# A nanobody against a mycobacterial LppP/LprE lipoprotein

An aspartate in a loop of the target sat among a tyrosine, an arginine and a tryptophan from the nanobody's framework. The target was an LppP/LprE family lipoprotein from Mycobacteriaceae, possibly a single domain of it. All structures and binding effects described here came from prediction, not from laboratory measurement.

Target sequence: MSEVDVAVAGLERLREDLEWRVSEAGGPTVAGVSWAHAIVPEGTVSTPDHVLLFCDGRFVGTATAEPRPYTRVVAASGDTVTVEYRWIVGDEPLAAPAGSGKVRYQVTADGVTPLNPPPWSETELS

Starting nanobody: DVQLVESGGGLVQPGGSLRLSCAASESSDSKNAFAWYRQGPGEQRELVAVIDFFGFPMYADSVKGRFTISRDNAKNMVYLLMSNLRPEDTAVYYCNRGTNDPWGQGTQVTVSS

Structure prediction before any mutation:
Amino acid sequence: MSEVDVAVAGLERLREDLEWRVSEAGGPTVAGVSWAHAIVPEGTVSTPDHVLLFCDGRFVGTATAEPRPYTRVVAASGDTVTVEYRWIVGDEPLAAPAGSGKVRYQVTADGVTPLNPPPWSETELS
Amino acid sequence: DVQLVESGGGLVQPGGSLRLSCAASESSDSKNAFAWYRQGPGEQRELVAVIDFFGFPMYADSVKGRFTISRDNAKNMVYLLMSNLRPEDTAVYYCNRGTNDPWGQGTQVTVSS
Repeated sequence: MSEVDVAVAGLERLREDLEWRVSEAGGPTVAGVSWAHAIVPEGTVSTPDHVLLFCDGRFVGTATAEPRPYTRVVAASGDTVTVEYRWIVGDEPLAAPAGSGKVRYQVTADGVTPLNPPPWSETELS
Repeated sequence: DVQLVESGGGLVQPGGSLRLSCAASESSDSKNAFAWYRQGPGEQRELVAVIDFFGFPMYADSVKGRFTISRDNAKNMVYLLMSNLRPEDTAVYYCNRGTNDPWGQGTQVTVSS
């Protein structure tokens, strides 16, 4: 059982019968940083996702404490992983959120540190 | 287009509770989320809560902990239980699938002493 599989299995589930699955993964970077994007396979576009972060193959944390909808890893370089988040701003379709922003995460053996504040608005779902 | 009809609004004092209902004219043939929106006086319509097809609820920060969205797929119903209501919750509440469906008439919730 890989370190990724162990870390994913350790995430708190949205519901006891729904397992997290890795949908995409990346790295390692030259600094040894890798990531995994976890989803619920039967979910819809608004179902929350997790991003798991690893330093030298060891799980060091998730990008956010709680899973979030509309989450996508867009870059990984050096000790930093960049995650794009989207959110509903008004009454646009749920499949086409108008809000968009990125958080850069510094990933070290000590954990995960966001390098900029969360970009989502107060009306963002959680 | 699925027709959605909101009901259950009314006048309530601060701290009170209301349960809103949303009746769909037919069951969805696809896996759709349902959502509650609201529009206060002079404000733009905003998303309040979303419930996934499998029942995963999500809430705007302003209502989290006070509102509960639920759905009954067998009855084609979506509900919003509103507790500990505040004057800023005063709005017309709308149910929608978050698609291009026409908006209904909504149901007025007024929180006033």

Numbering runs sequentially along each chain, without an antibody scheme. The aspartate was target Asp91, which formed a salt bridge with binder Arg45 and lay against Tyr37 and Trp103. Of the nanobody's binding loops, CDR1 to CDR3, CDR2 made the broadest contact. Each step made one or more swaps in the template, the best design up to that point.

## CDR2 and its neighboring loops

Phenylalanine in place of binder Tyr59, the first step, left predicted binding essentially unchanged. Both residues hydrogen-bonded to target Ser126 backbone to backbone, which does not require the tyrosine hydroxyl. The template kept tyrosine.

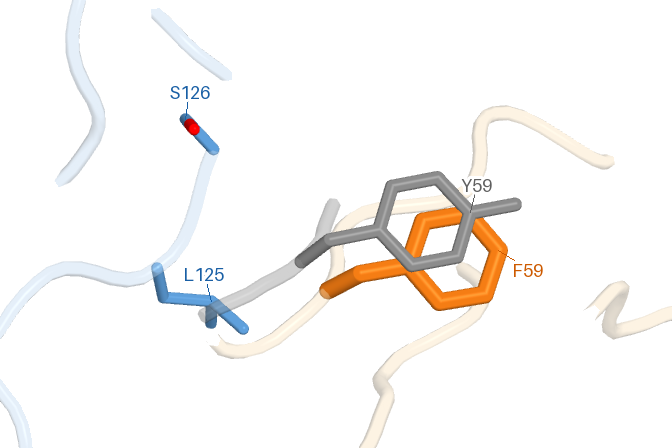
Phenylalanine (orange) in place of binder Tyr59 (gray), with target Leu125 and Ser126 in blue. Each close-up shows one of several predicted models, with close polar atoms joined by dashes; a bond that most other predictions lack is treated as absent in the text.

Arginine in place of binder Phe54 was predicted to weaken binding. The phenylalanine had rested against target Glu42, with a backbone hydrogen bond to Arg15, whereas the variant could not be placed reliably. Arginine might pair with a glutamate, but the nearby Arg15 may have repelled it. Phe54 stayed.

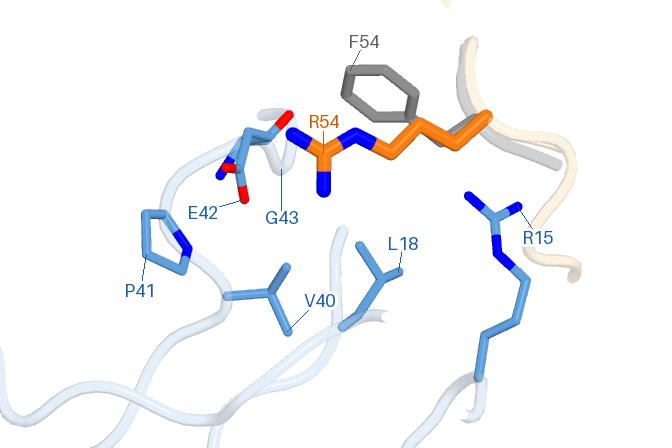
Arginine in place of Phe54, laid onto the template's pose near target Arg15, Leu18 and Glu42.

Tryptophans in place of binder Phe53 and Phe54, with isoleucine in place of Tyr59, were computed to be unfavorable and were dropped. Phe53 had only grazed target Thr44, and the variant gave no dependable complex. The larger rings may have crowded this loop, though no single swap could be blamed.

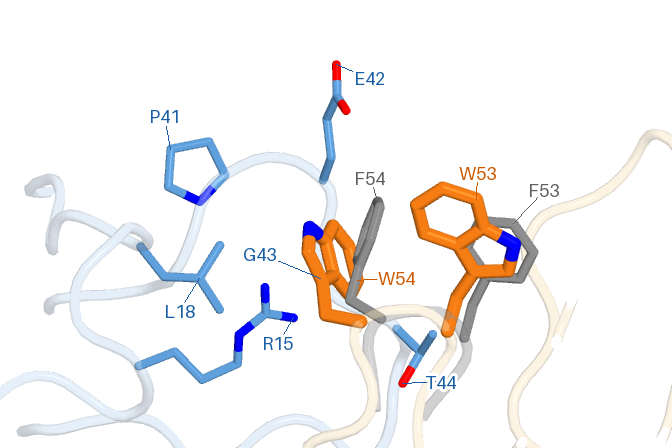
Tryptophans in place of Phe53 and Phe54, near target Arg15, Glu42 and Thr44.

Proline in place of binder Phe56 was predicted to weaken binding greatly. The ring had leaned on target Leu14; with proline, the binder's position became uncertain. Proline restricts the backbone and lacks an amide hydrogen, so it may have distorted CDR2. The swap was discarded.

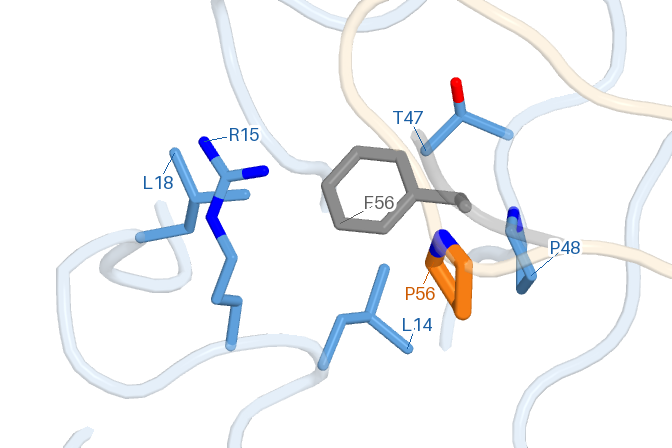
Proline in place of Phe56, laid onto the template's pose near target Leu14 and Pro48.

The next step put arginine in place of binder Ala33, isoleucine in place of Phe56 and glutamate in place of Gly98. It was computed to be highly unfavorable and was set aside. Ala33 had brushed target Ser46 and Leu94, and Gly98 had bonded to the Leu94 backbone. Long, charged replacements may not have fitted there, but no trustworthy arrangement emerged to show it.

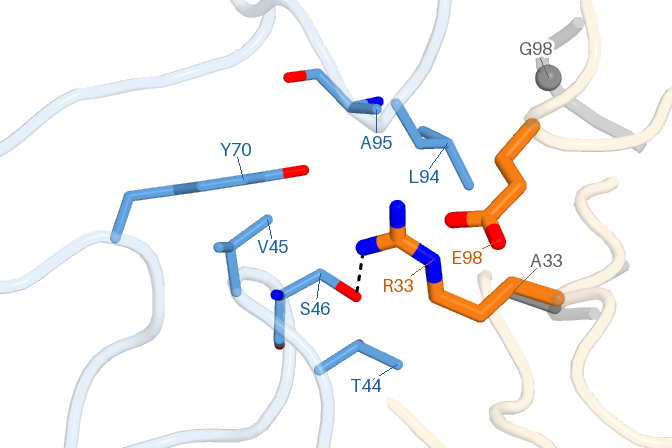
Arginine in place of Ala33 and glutamate in place of Gly98, near target Ser46 and Leu94.

With alanines in place of binder Lys31 and Gly98, and tyrosine in place of Phe53, predicted binding weakened sharply. Lys31 and Phe53 had scarcely reached target Thr44, and the new complex was unresolved. Gly98 may have needed its flexibility to meet Leu94, although that swap was never tested alone. The template was unchanged.

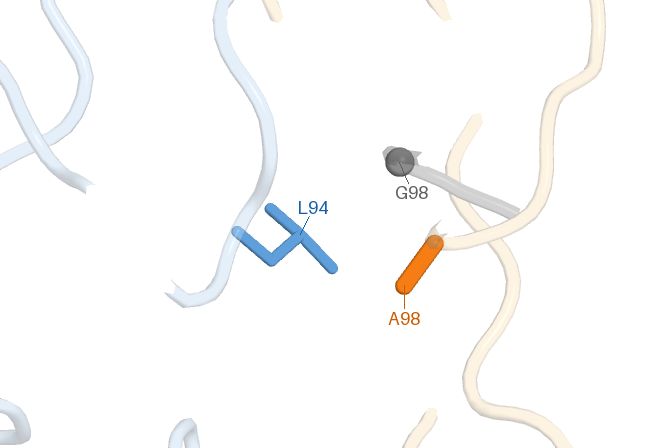
Alanine in place of Gly98, laid onto the template's pose beside target Leu94.

## The target loop from Val40 to Pro48

Aspartate in place of binder Ala33 was predicted to strengthen binding greatly. Where alanine had made only glancing contact, aspartate hydrogen-bonded to target Thr44 and Ser46 and settled against Thr44 and Leu94. Binder Phe54 also gained contact with Val40. A short carboxylate is a good acceptor for serine and threonine hydroxyls, which probably explains the fit. This design became the template.

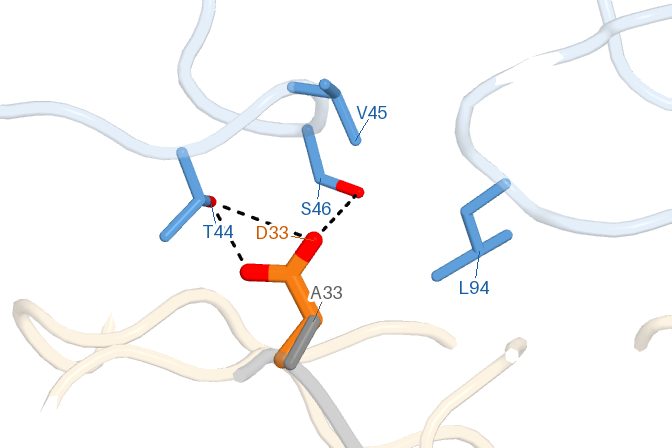
Aspartate in place of Ala33, with target Thr44, Ser46 and Leu94.

Tyrosine in place of binder Phe54 was computed to be unfavorable. Phenylalanine had nestled among target Arg15, Leu18, Val40, Glu42 and Gly43. Tyrosine added a hydrogen bond to the Glu42 backbone but no longer fitted closely against Val40, Glu42 or Gly43, and binder Asp33 lost touch with Leu94. The new bond apparently did not repay the lost packing, and Phe54 remained.

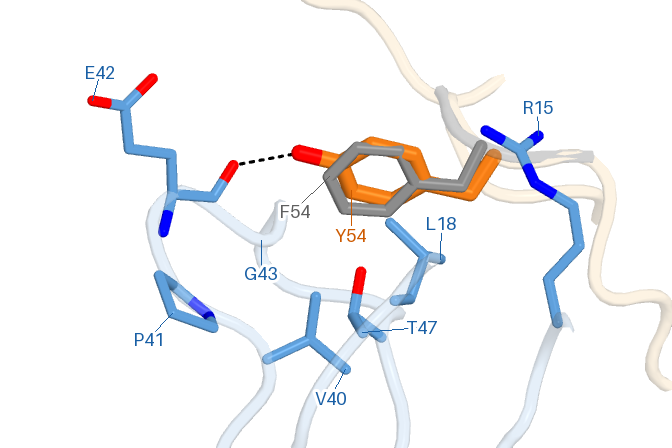
Tyrosine in place of Phe54, among target Arg15, Leu18, Val40, Glu42 and Gly43.

Glutamine in place of binder Phe54, with leucines in place of Phe56 and Gly98, was predicted to weaken binding and was not kept. Glutamine bonded to the backbone of target Pro41 and Glu42 but gave up Leu18 and Val40. Leu56 held Leu14 and lost Pro48, while Leu98 traded the backbone bond to Leu94 for packing on Leu94 and Ala95. Any of these exchanges could have been costly.

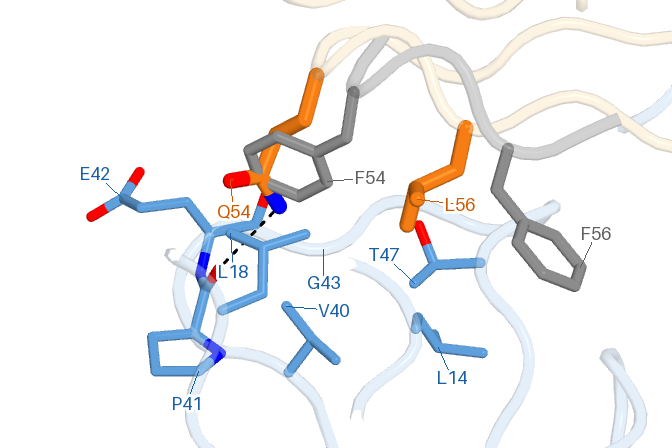
Glutamine in place of Phe54 and leucine in place of Phe56, near target Leu14, Leu18, Pro41 and Glu42.

## Around the edges of the site

Glycine in place of binder Asn32, with tyrosines in place of Phe56 and Arg97, was computed to be strongly unfavorable. Tyr56 preserved the contacts with target Leu14 and Pro48. Faint contacts from positions 32 and 97 vanished, as did the bond from binder Lys31 to the Glu42 backbone. These modest changes did not explain so large an effect. The template stood.

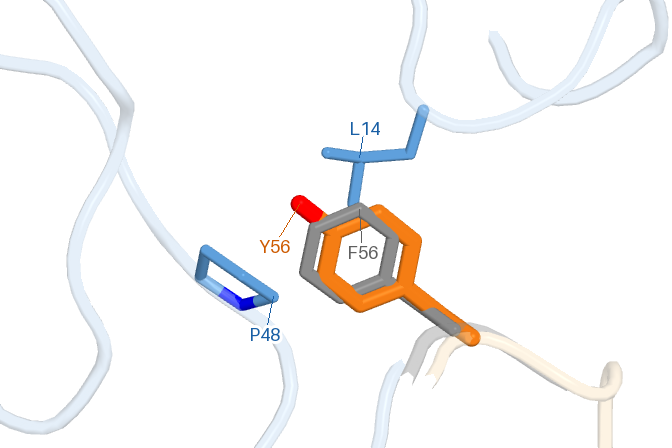
Tyrosine in place of Phe56, beside target Leu14 and Pro48.

Arginine in place of binder Lys31, together with phenylalanines in place of Met58 and Tyr59, was computed to be about neutral. Arginine maintained the salt bridge to target Glu42. Phe58 kept Leu125 but lost Ser46, Pro48 and Pro69, and Phe59 lost the bond to Ser126. New hydrogen bonds, from binder Leu47 to target Gly90 and binder Asp61 to target Ser121, may have compensated. None of the swaps was adopted.

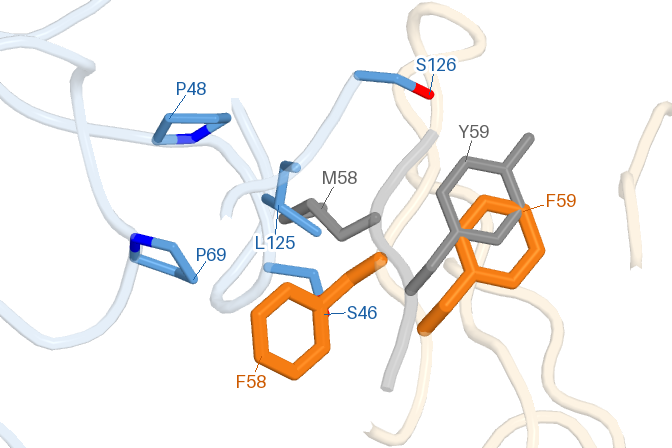
Phenylalanines in place of Met58 and Tyr59, near target Pro48, Pro69, Leu125 and Ser126.

## The hydroxyl-rich patch and its surroundings

Leucines in place of binder Asp33, Phe53 and Tyr59 were predicted to weaken binding severely and were rejected. No reliable complex was obtained. A leucine side chain cannot reproduce the aspartate's hydrogen bonds to target Thr44 and Ser46, a plausible cause, although the other swaps may have contributed.

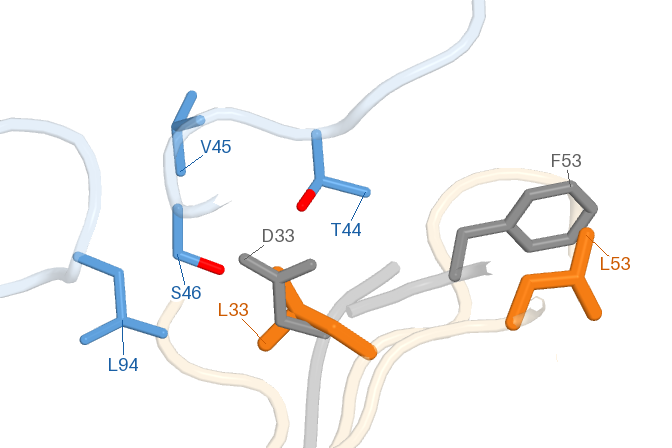
Leucines in place of Asp33 and Phe53, near target Thr44, Ser46 and Leu94.

Threonine in place of binder Asp33 was computed to be unfavorable. It still bonded to target Thr44 and touched Leu94, but the bond to Ser46 disappeared, along with the one from binder Lys31 to the Glu42 backbone. A lone, uncharged hydroxyl seemed unable to span both partners, so aspartate stayed.

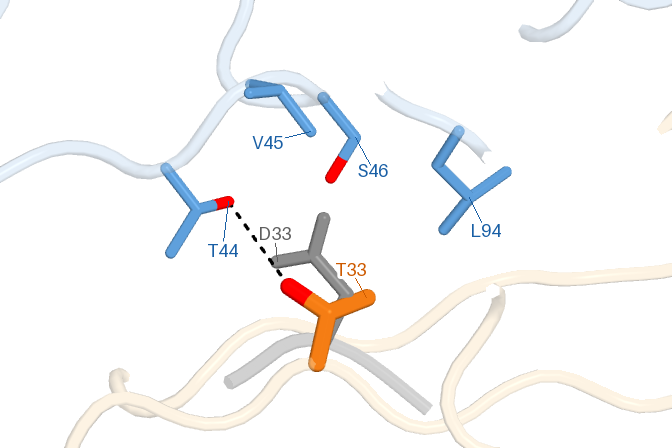
Threonine in place of Asp33, with target Thr44, Ser46 and Leu94.

Leucine in place of binder Met58 made no appreciable difference to predicted binding. It kept target Pro69 and Leu125, released Ser46 and Pro48, and picked up Ser126. This surface appeared to accept hydrophobic side chains of different shapes. The template retained methionine.

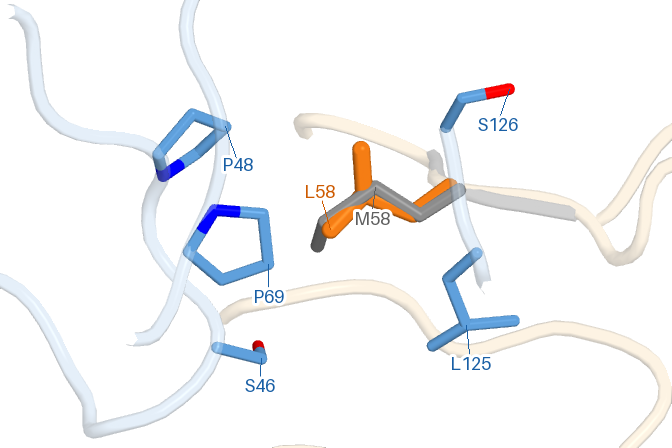
Leucine in place of Met58, near target Pro48, Pro69, Leu125 and Ser126.

Isoleucines in place of binder Asp29 and Phe53, with arginine in place of Pro57, were predicted to strengthen binding. Ile53 sat against target Thr44, which phenylalanine had merely skimmed, while positions 29 and 57 had no lasting target contact before or after. Binder Leu47 gained a backbone bond to Gly90, but Lys31 lost its bond and salt bridge to Glu42, and Asp33 left Leu94. Closer packing or an altered loop shape may have helped, though the credit could not be divided. All three swaps entered the template.

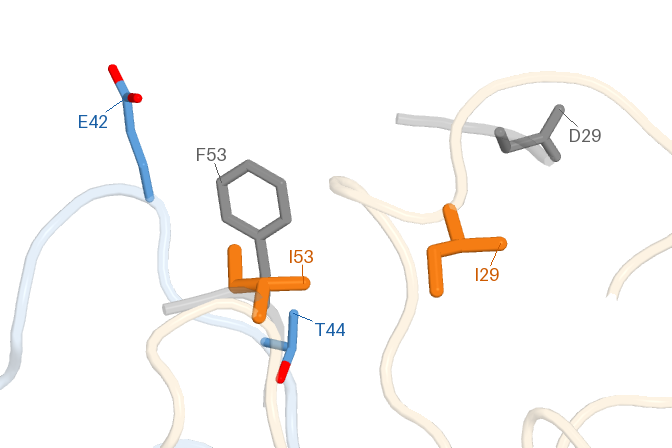
Isoleucines in place of Asp29 and Phe53, with target Glu42 and Thr44.

Alanine in place of binder Asp52 was computed to be very unfavorable. Aspartate had hydrogen-bonded to target Thr47 and lain against Ser46. Alanine did neither, and binder Phe54 lost its packing on Arg15. This suggested that Asp52 both anchored CDR2 and helped position Phe54, and it was retained.

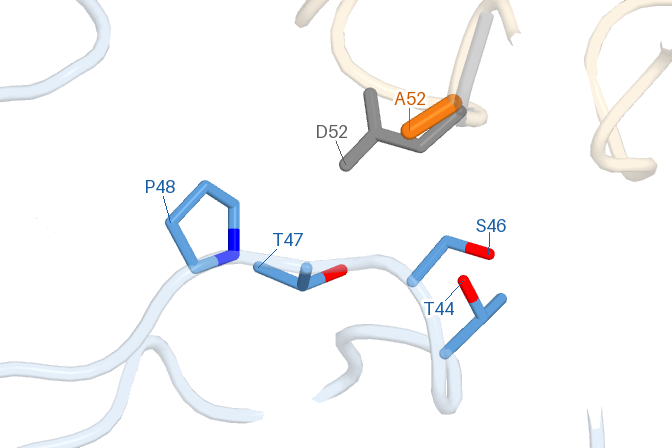
Alanine in place of Asp52, near target Ser46 and Thr47.

With valine in place of binder Phe56, predicted binding held about level. The smaller side chain still reached target Leu14 and Pro48, while contact with Ser46 passed from binder Asp52 to Met58. An aromatic ring therefore seemed dispensable here, although the template kept it.

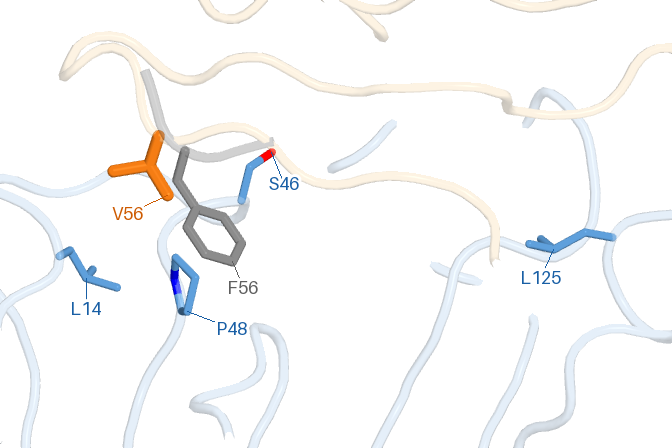
Valine in place of Phe56, near target Leu14, Ser46 and Pro48.

Asparagine in place of binder Asp33 was predicted to weaken binding. It made the same hydrogen bonds to target Thr44 and Ser46, so the contacts alone did not explain the result. A charged carboxylate may accept those bonds more strongly than a neutral amide does. Asp33 was carried forward.

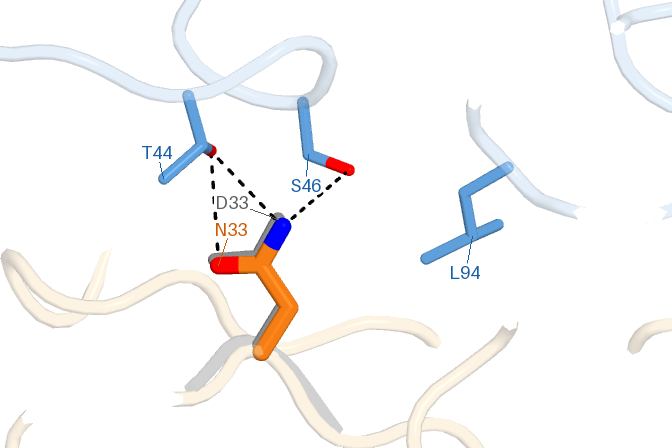
Asparagine in place of Asp33, with target Thr44, Ser46 and Leu94.

Lysine in place of binder Arg57 was computed to be neither favorable nor unfavorable. Arginine had made no persistent target contact, and lysine only brushed Ser126, as might be expected of similar residues at the periphery. The template kept arginine.

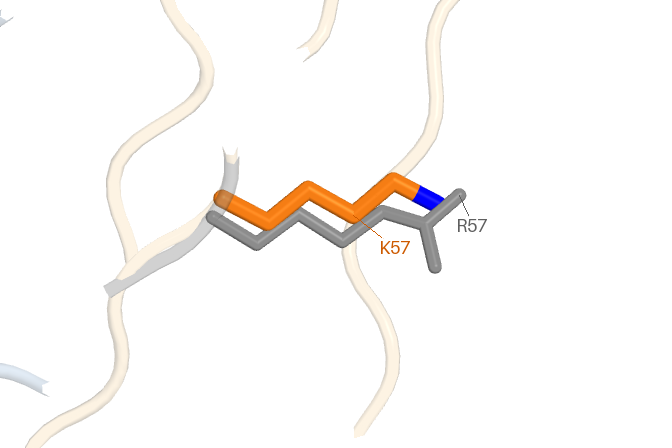
Lysine in place of Arg57, with no target residue close enough to be drawn.

## The interface as a whole

The best design carried isoleucine in place of Asp29, aspartate in place of Ala33, isoleucine in place of Phe53 and arginine in place of Pro57. It was predicted to bind far more strongly than the starting nanobody, with a confidently modelled interface.

Final nanobody: DVQLVESGGGLVQPGGSLRLSCAASESSISKNDFAWYRQGPGEQRELVAVIDIFGFRMYADSVKGRFTISRDNAKNMVYLLMSNLRPEDTAVYYCNRGTNDPWGQGTQVTVSS

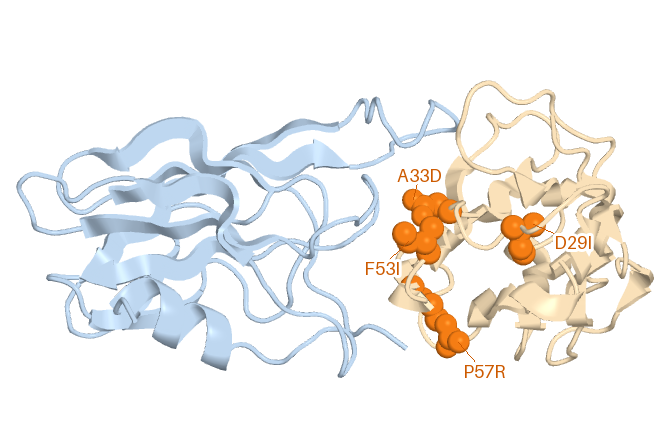
The final complex, with the target pale blue, the binder pale orange and the changed side chains as orange spheres.

The predictions favored short, acidic side chains facing the target's hydroxyl-rich loop: binder Asp33 for Thr44 and Ser46, and Asp52 for Thr47. At binder position 54 they favored phenylalanine, fitted among target Arg15, Leu18, Val40, Glu42 and Gly43. Isoleucine at 53 was favored only as part of a group. Binder positions 56 and 58 tolerated some variety in hydrophobic side chains, and 57 and 59 accepted conservative swaps.

Binder Tyr37, Arg45 and Trp103 around target Asp91, Leu47 against Ile88 and Gly90, and Val50 against Leu94 completed the interface, but were never varied. Glycine remained the cautious choice at 98, since every design replacing it fared worse, though always with other swaps. The predictions argued against neutral substitutes at 33, alanine at 52, arginine or tyrosine at 54, and proline at 56.